Nanobody substitutions against the repressor KstR2

The site on the HTH-type transcriptional repressor KstR2, from Pirellulaceae, posed a problem of mixed chemistry. Its largely helical surface placed hydrophobic side chains among acidic ones, so a binder had to cover the former without stranding the latter away from water or a polar partner.

Target sequence: MAPTPPSQSPETNTRILDAVMQLILQGGLPAVTLSAVCRQAGISKGGLMHHFPSKESLVEAFLQRSVGDYLGAVEEVAERHEEGTGQRAKAILELFLGQSETGDCDDCAAVMVALLQGGGDEASVDEVTQTLFQWMRGDGLSAELAELIVVTLDGIWLQSLIATADTIAARKQRIQNKLNQFIDREFSMNHRRTPSSKGQV

Starting nanobody: QVQLVESGGGLVQAGGSLRLSCVVSGSTFDTLWNGWYRQAPGKQRELVAAIIGDGYTLYVDSVKGRFTISKDNAKKTVYLQMNSLKPEDTADYFCNLVGYSSESGNVWGQGTQVTVSS

A model of the two together, with the target as the first chain:
């Protein structure tokens, strides 16, 4: 059924959280005020307060959306790779290091700024890291390479706030190429070593 | 060891509803990711909906507004409520759990078939 729209439109929530993102990019976490979000999103204060009664709830909702959208995108991209090839690791590299024609780096930058300025819960960052790690491990990637990928993503994420766009783009390309080589080599060697012996306790 | 058992699939007419259940057995229900995926014949498995930790839910565009994912920690169960079903929702549906420990790291169920007739 295409029911009557709910009392709170998904498009309205998208506009609100996009406004939070833009305000963080423009002036950091201090720029996120209920009044500023209302102006940026074109929503009344009463309408905003009904959904998001505080700055903290706005920032948390933005962070949760950003995390969820990123993890969902990893799964979508992984569907384009053949299973048994390190598909989630490849998807993670494609999304984080690959070239983008849209502002997907804006979400990453706003999230980093919000977290550095004390927004959100540190446990949320750890949950994302562990999910990515466990996904890559579940695909058969070694723990060592999975850790290398995670630490590399963190490093590039931090550098994107301070280095020039051209410098970061070139660095991302070189690192993506090298890490993809490591993934491919690992799966050509390790994936073919399916043990035929009985398991050990 | 952690095991997942899906149930609730079956045959339903277009416009109908089904609720899938995924019961988690084993020593823990510490989860980072609880996902429902589906695979139609001849297609790759695709994400349908997920819960990250205990909070954020996400849905692919084709099911937004029609499907709702939820979980009950006390019953160690993840649900997918599927409303306004369409023939294109026909697929095998799989539950996935990603947890904190090596025992519950990345676990899949065996699937439950959903068929939506026109």

All structures and changes in binding came from prediction, and none was measured. Residues were numbered sequentially along each chain, with no antibody numbering scheme. Each round modified the binder and was judged against the incumbent, the best design up to then.

Round 1 made the substitution W33Y in CDR1, and the model expected greatly diminished binding. The tryptophan had rested against target L71, E75, T131 and W135, whereas the variant could not be placed reliably. The smaller, more polar tyrosine probably could not span that patch.

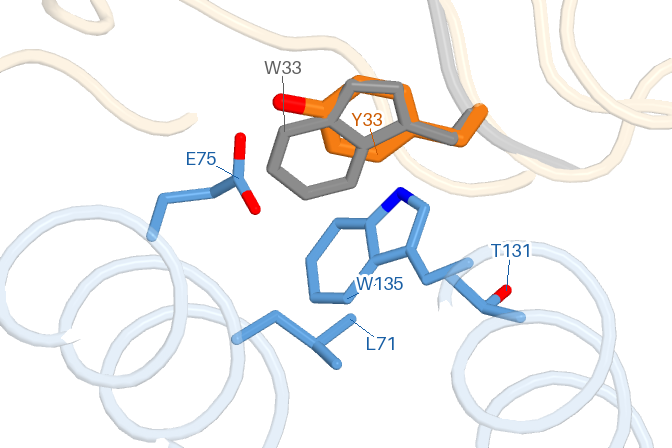
W33Y laid onto the earlier pose near target L71, E75, T131 and W135, with the old side chain gray, the new one orange and target residues blue. In every panel, a dashed line is a polar contact in that particular model; the text goes by what most predictions agree on, which may be fewer bonds.

Round 2 tried Y100R in CDR3, which seemed to leave predicted affinity higher. The tyrosine had only grazed target E127 and Q134. Arginine lay against E127 and formed a salt bridge with it, plausibly turning an idle position into a partner for an acid. Y100R was carried forward.

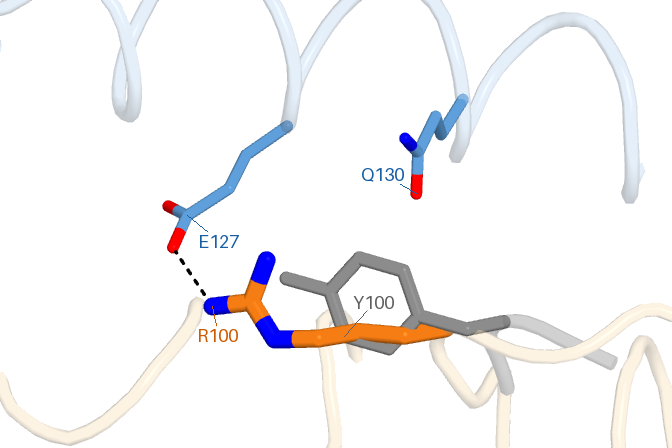
Y100R beside target E127 and Q130.

Round 3 applied W33Y to the new incumbent, and the affinity annotation was a large predicted decline. Tryptophan's contacts with target L71, E75 and W135 again gave way to an uncertain placement. The added salt bridge evidently could not compensate.

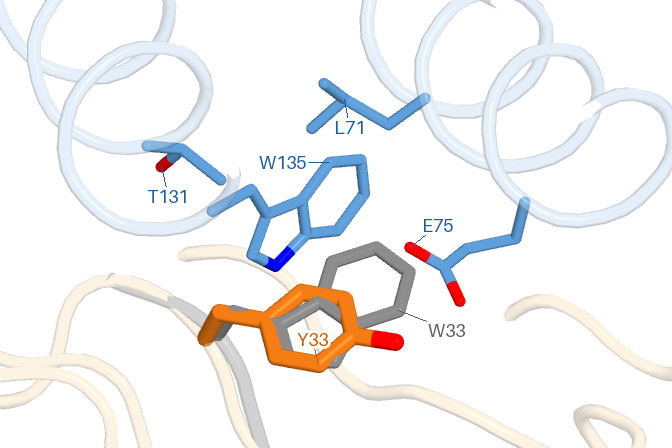
W33Y laid onto the earlier pose, with target L71, E75, T131 and W135.

Given G99N in CDR3, the model expected much improved binding in round 4. Both glycine and asparagine only brushed target Q134, so direct contact did not explain the gain. Nearby, binder R100 switched its salt bridge from target E127 to D126, and binder S101 gained a backbone hydrogen bond to target Q134. Replacing a flexible glycine may have reshaped the loop. G99N was kept.

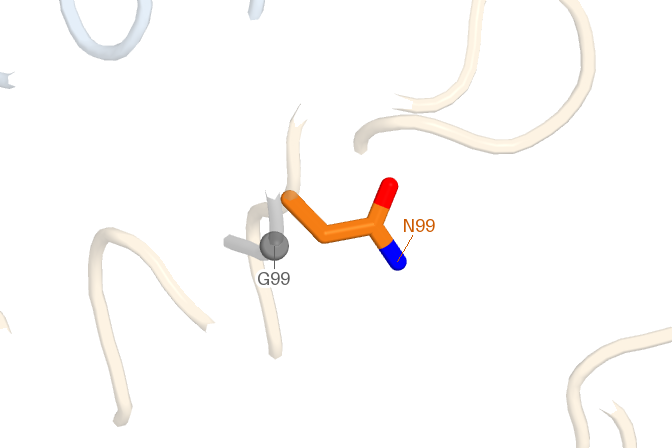
G99N, with no target residue close enough to be drawn.

In round 5, G105L in CDR3 appeared to leave predicted affinity far lower. The glycine had lain at the fringe of target Q134, and the leucine variant had no dependable binding mode. The loop may have needed glycine's small size or backbone freedom here.

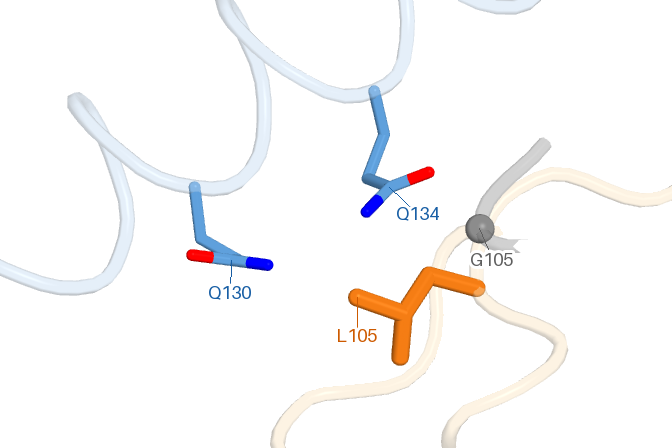
G105L near target Q130 and Q134.

For round 6, R100K, the annotation was a predicted decline from the incumbent. Arginine had paired with target D126, while lysine paired with E127. The charge was conserved, so the difference perhaps lay in the partner or in arginine's broader hydrogen-bonding group.

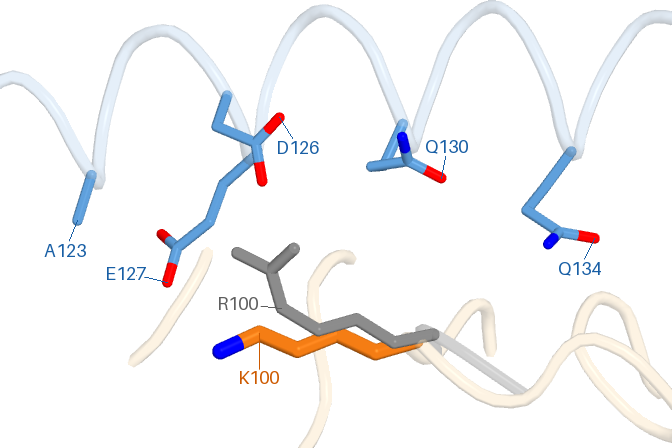
R100K among target A123, D126, E127, Q130 and Q134.

With L32I in CDR1, round 7, binding was expected to be greatly diminished. Isoleucine kept leucine's contacts with target E127 and Q130 and added T131. Binder R100 regained its bridge to target E127, but binder S101 lost its backbone hydrogen bond to target Q134. Branching next to the backbone may have disturbed the neighbouring CDR3, at a cost the extra contact did not repay.

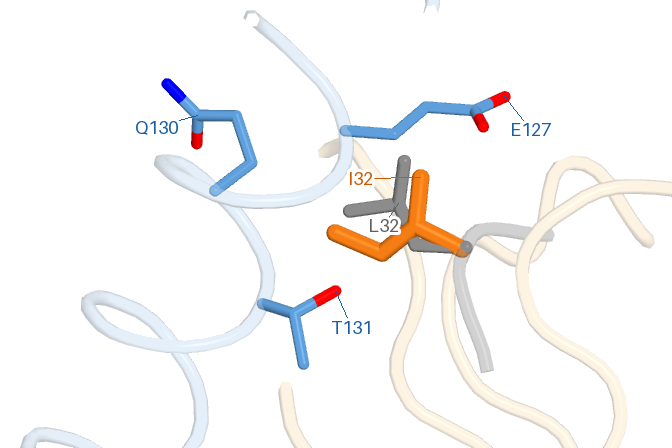
L32I against target E127, Q130 and T131.

Round 8 combined L58Y in CDR2 with N106I in CDR3, and the pair seemed to raise predicted affinity. Leucine had touched target G68, whereas tyrosine lay along D69, G72 and E76 and hydrogen-bonded to E76. Asparagine had contacted target G138 and hydrogen-bonded to the backbone of Q134, whereas isoleucine settled against W135. Both pairings made chemical sense, a hydroxyl with an acid and a hydrocarbon with an aromatic ring, but neither could be credited alone.

Elsewhere, binder L32 exchanged target Q130 for L71 and V128, and binder W33 reached target G72. Binder I52 left target L71, and binder R100 lost its bridge to target D126. Both substitutions entered the incumbent.

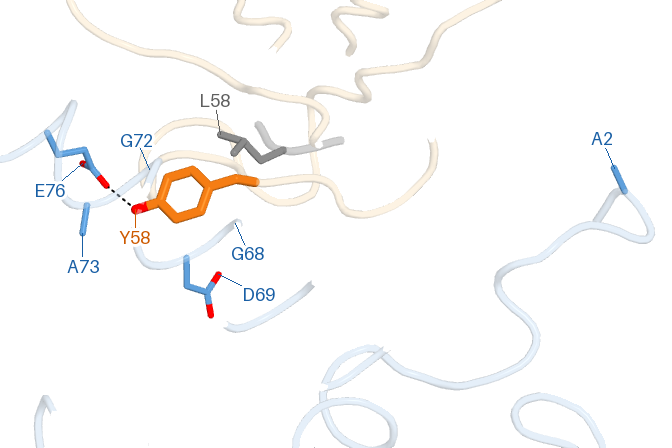
L58Y with target G68, D69, G72, A73 and E76.

Round 9, L32K, was annotated as a steep fall in predicted affinity. Leucine had covered target L71, E127 and V128, but lysine retained only E127. Binder I52 returned to target L71, while binder W33 lost target G72 and binder V98 lost target T131. Despite the nearby acid, a charged side chain apparently could not replace leucine's hydrophobic fit.

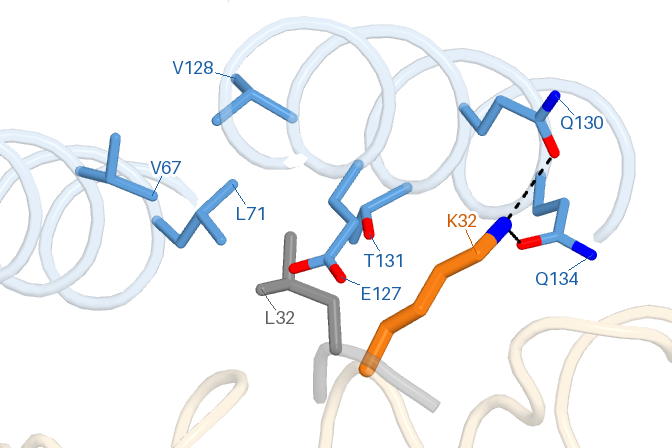
L32K near target V67, L71, E127, V128, Q130 and T131.

Given R100K again in round 10, the model expected essentially unaltered binding. In this incumbent arginine lay against target E127 and formed a salt bridge with it, while lysine hardly reached it. That bridge therefore seemed to contribute little here, and the advantage of arginine appeared to depend on the surrounding design. R100 stayed.

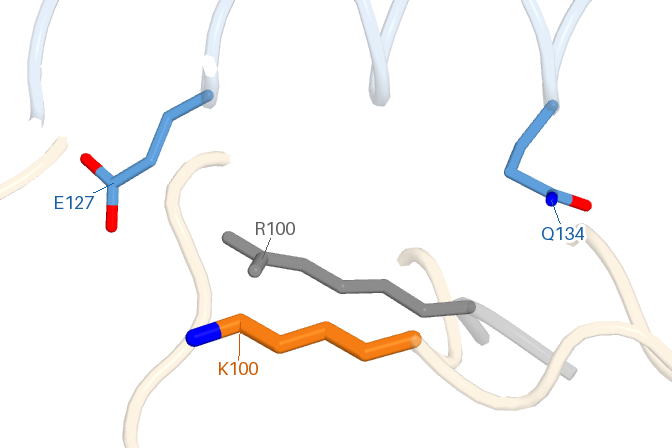
R100K near target E127 and Q134.

In round 11, Y58S seemed to leave predicted affinity much lower. Tyrosine had spanned target D69, G72 and E76, and the serine variant could not be positioned with confidence. Serine kept a hydroxyl but presumably lacked both the reach to E76 and the ring to cover the helix.

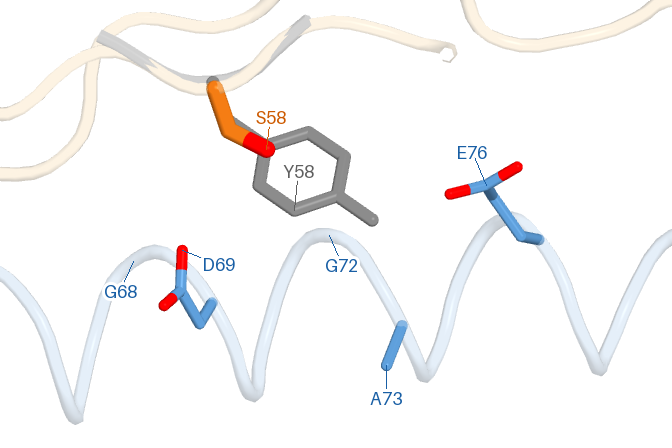
Y58S laid onto the earlier pose, with target G68, D69, G72, A73 and E76.

Round 12 paired Y58V with N99V, and the annotation was a large predicted decline. Binder V58 touched only target G68, giving up tyrosine's contacts and its hydrogen bond to E76. Binder V99, like the asparagine, merely skimmed target Q134. The binder shifted on the target, and its V98 lost target W135. Losing the ring was a plausible cause, in line with Y58S, but the effects could not be separated.

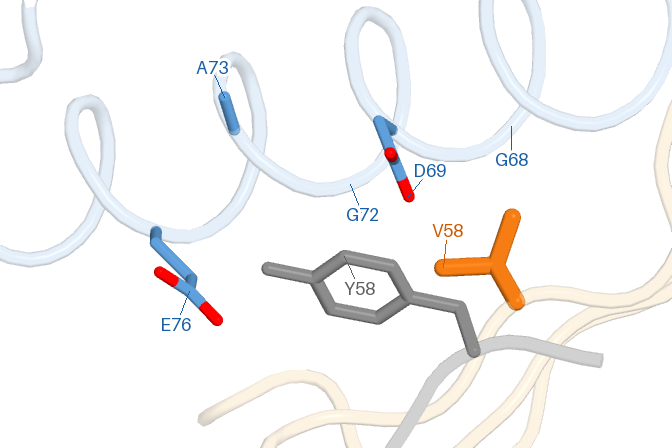
Y58V beside target G68, D69, G72, A73 and E76.

Given Y56N in CDR2, the model expected sharply diminished binding in round 13. The tyrosine had stretched over target Q64, R65, G68 and D69, hydrogen-bonding to D69, and no trustworthy complex emerged without it. Asparagine could form hydrogen bonds too, but was probably too small to cover the helix surface left exposed at G68.

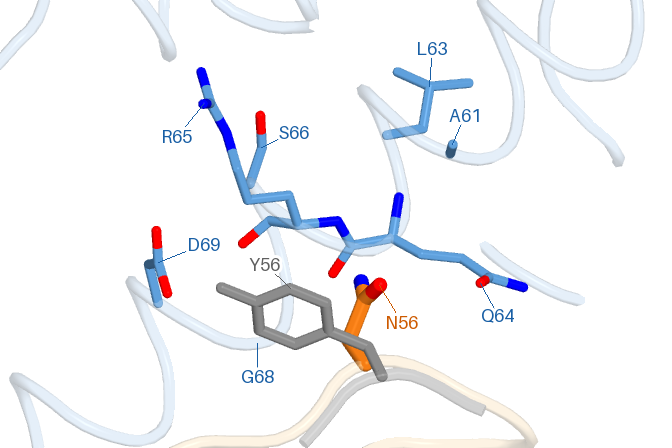
Y56N laid onto the earlier pose, near target Q64, R65, G68 and D69.

Round 14 joined L32I with G105N, which appeared to leave predicted affinity far lower. Binder I32 contacted target Q130 and T131 in place of leucine's L71, E127 and V128. Binder N105 only grazed target Q134, as glycine had, along with R137. Binder Q44 and L47 lost their hydrogen bonds to target E79, and binder V98 lost target T131. Changes at each position had already fared badly alone, so either could have been responsible.

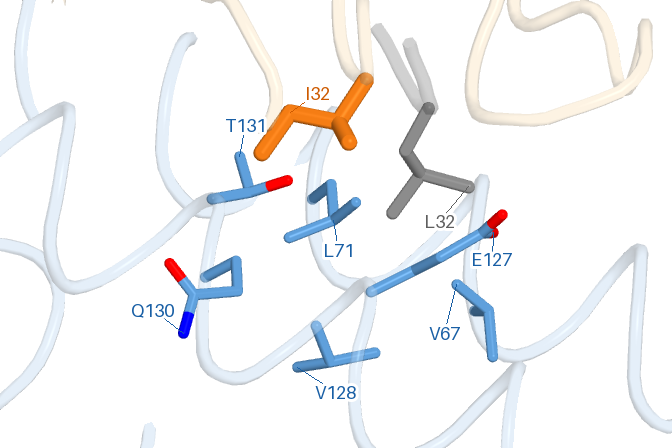
L32I with target V67, L71, E127, V128, Q130 and T131.

Round 15 returned to W33Y, annotated as a large predicted drop from the incumbent. This time the variant could be placed. Of tryptophan's partners, target L71, G72, E75 and W135, tyrosine kept only W135. Binder L32 also lost target L71, and binder Q44 lost its hydrogen bond to the backbone of target E79. The larger ring seemed to support contacts well beyond its own.

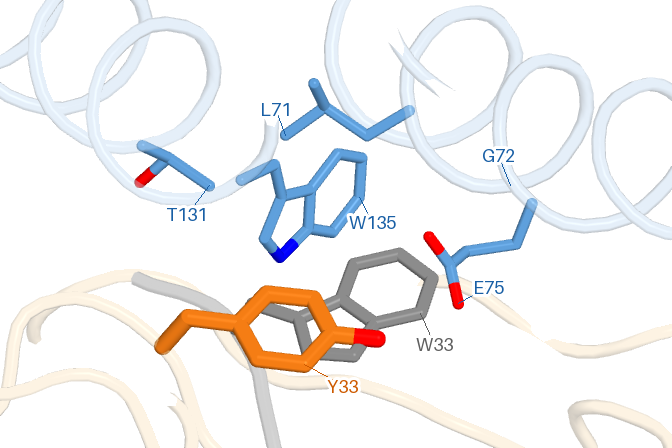
W33Y among target L71, G72, E75, T131 and W135.

The best design overall was the one from round 8, carrying L58Y, G99N, Y100R and N106I. Its interface was modelled with confidence, and it was predicted to bind far better than the starting nanobody.

Final sequence: QVQLVESGGGLVQAGGSLRLSCVVSGSTFDTLWNGWYRQAPGKQRELVAAIIGDGYTYYVDSVKGRFTISKDNAKKTVYLQMNSLKPEDTADYFCNLVNRSSESGIVWGQGTQVTVSS

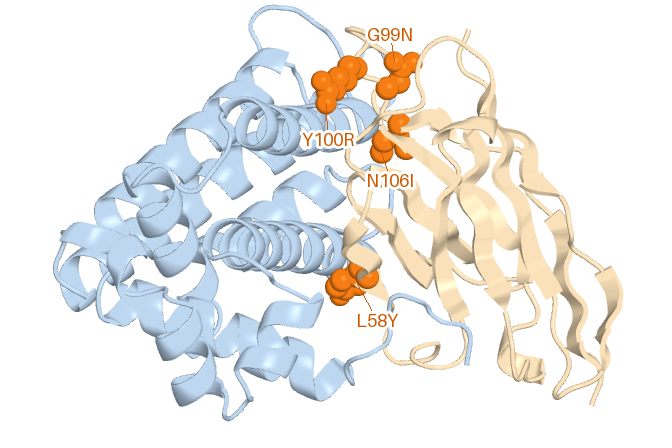
The whole final complex, with the target pale blue, the binder pale orange and side chains that differ from the start as orange spheres.

Taken together, the predictions favored a well-fitted hydrophobic centre. They called for tryptophan at binder position 33, over target L71, G72, E75 and W135, and leucine at binder position 32, against target L71, E127 and V128. Binder V98 and I106 also met target W135, although V98 was never varied and I106 was never tested alone. Tyrosines at binder positions 56 and 58 suited the helix around target G68 and G72, with rings covering the surface and hydroxyls reaching target D69 and E76. The untested framework residues Y37, Q44 and L47 supplied hydrogen bonds to target E75 and E79.

In CDR3, the predictions favored asparagine over glycine at position 99, glycine at 105, and a positive side chain at 100 facing target D126 or E127, with arginine at least as good as lysine. They weighed against shrinking the binder's aromatics at 33, 56 or 58, placing isoleucine or lysine at 32, and adding bulk at 105. Even changes as conservative as W33Y and L32I carried large predicted costs, so this surface appeared to require the matching shape as well as the matching chemistry.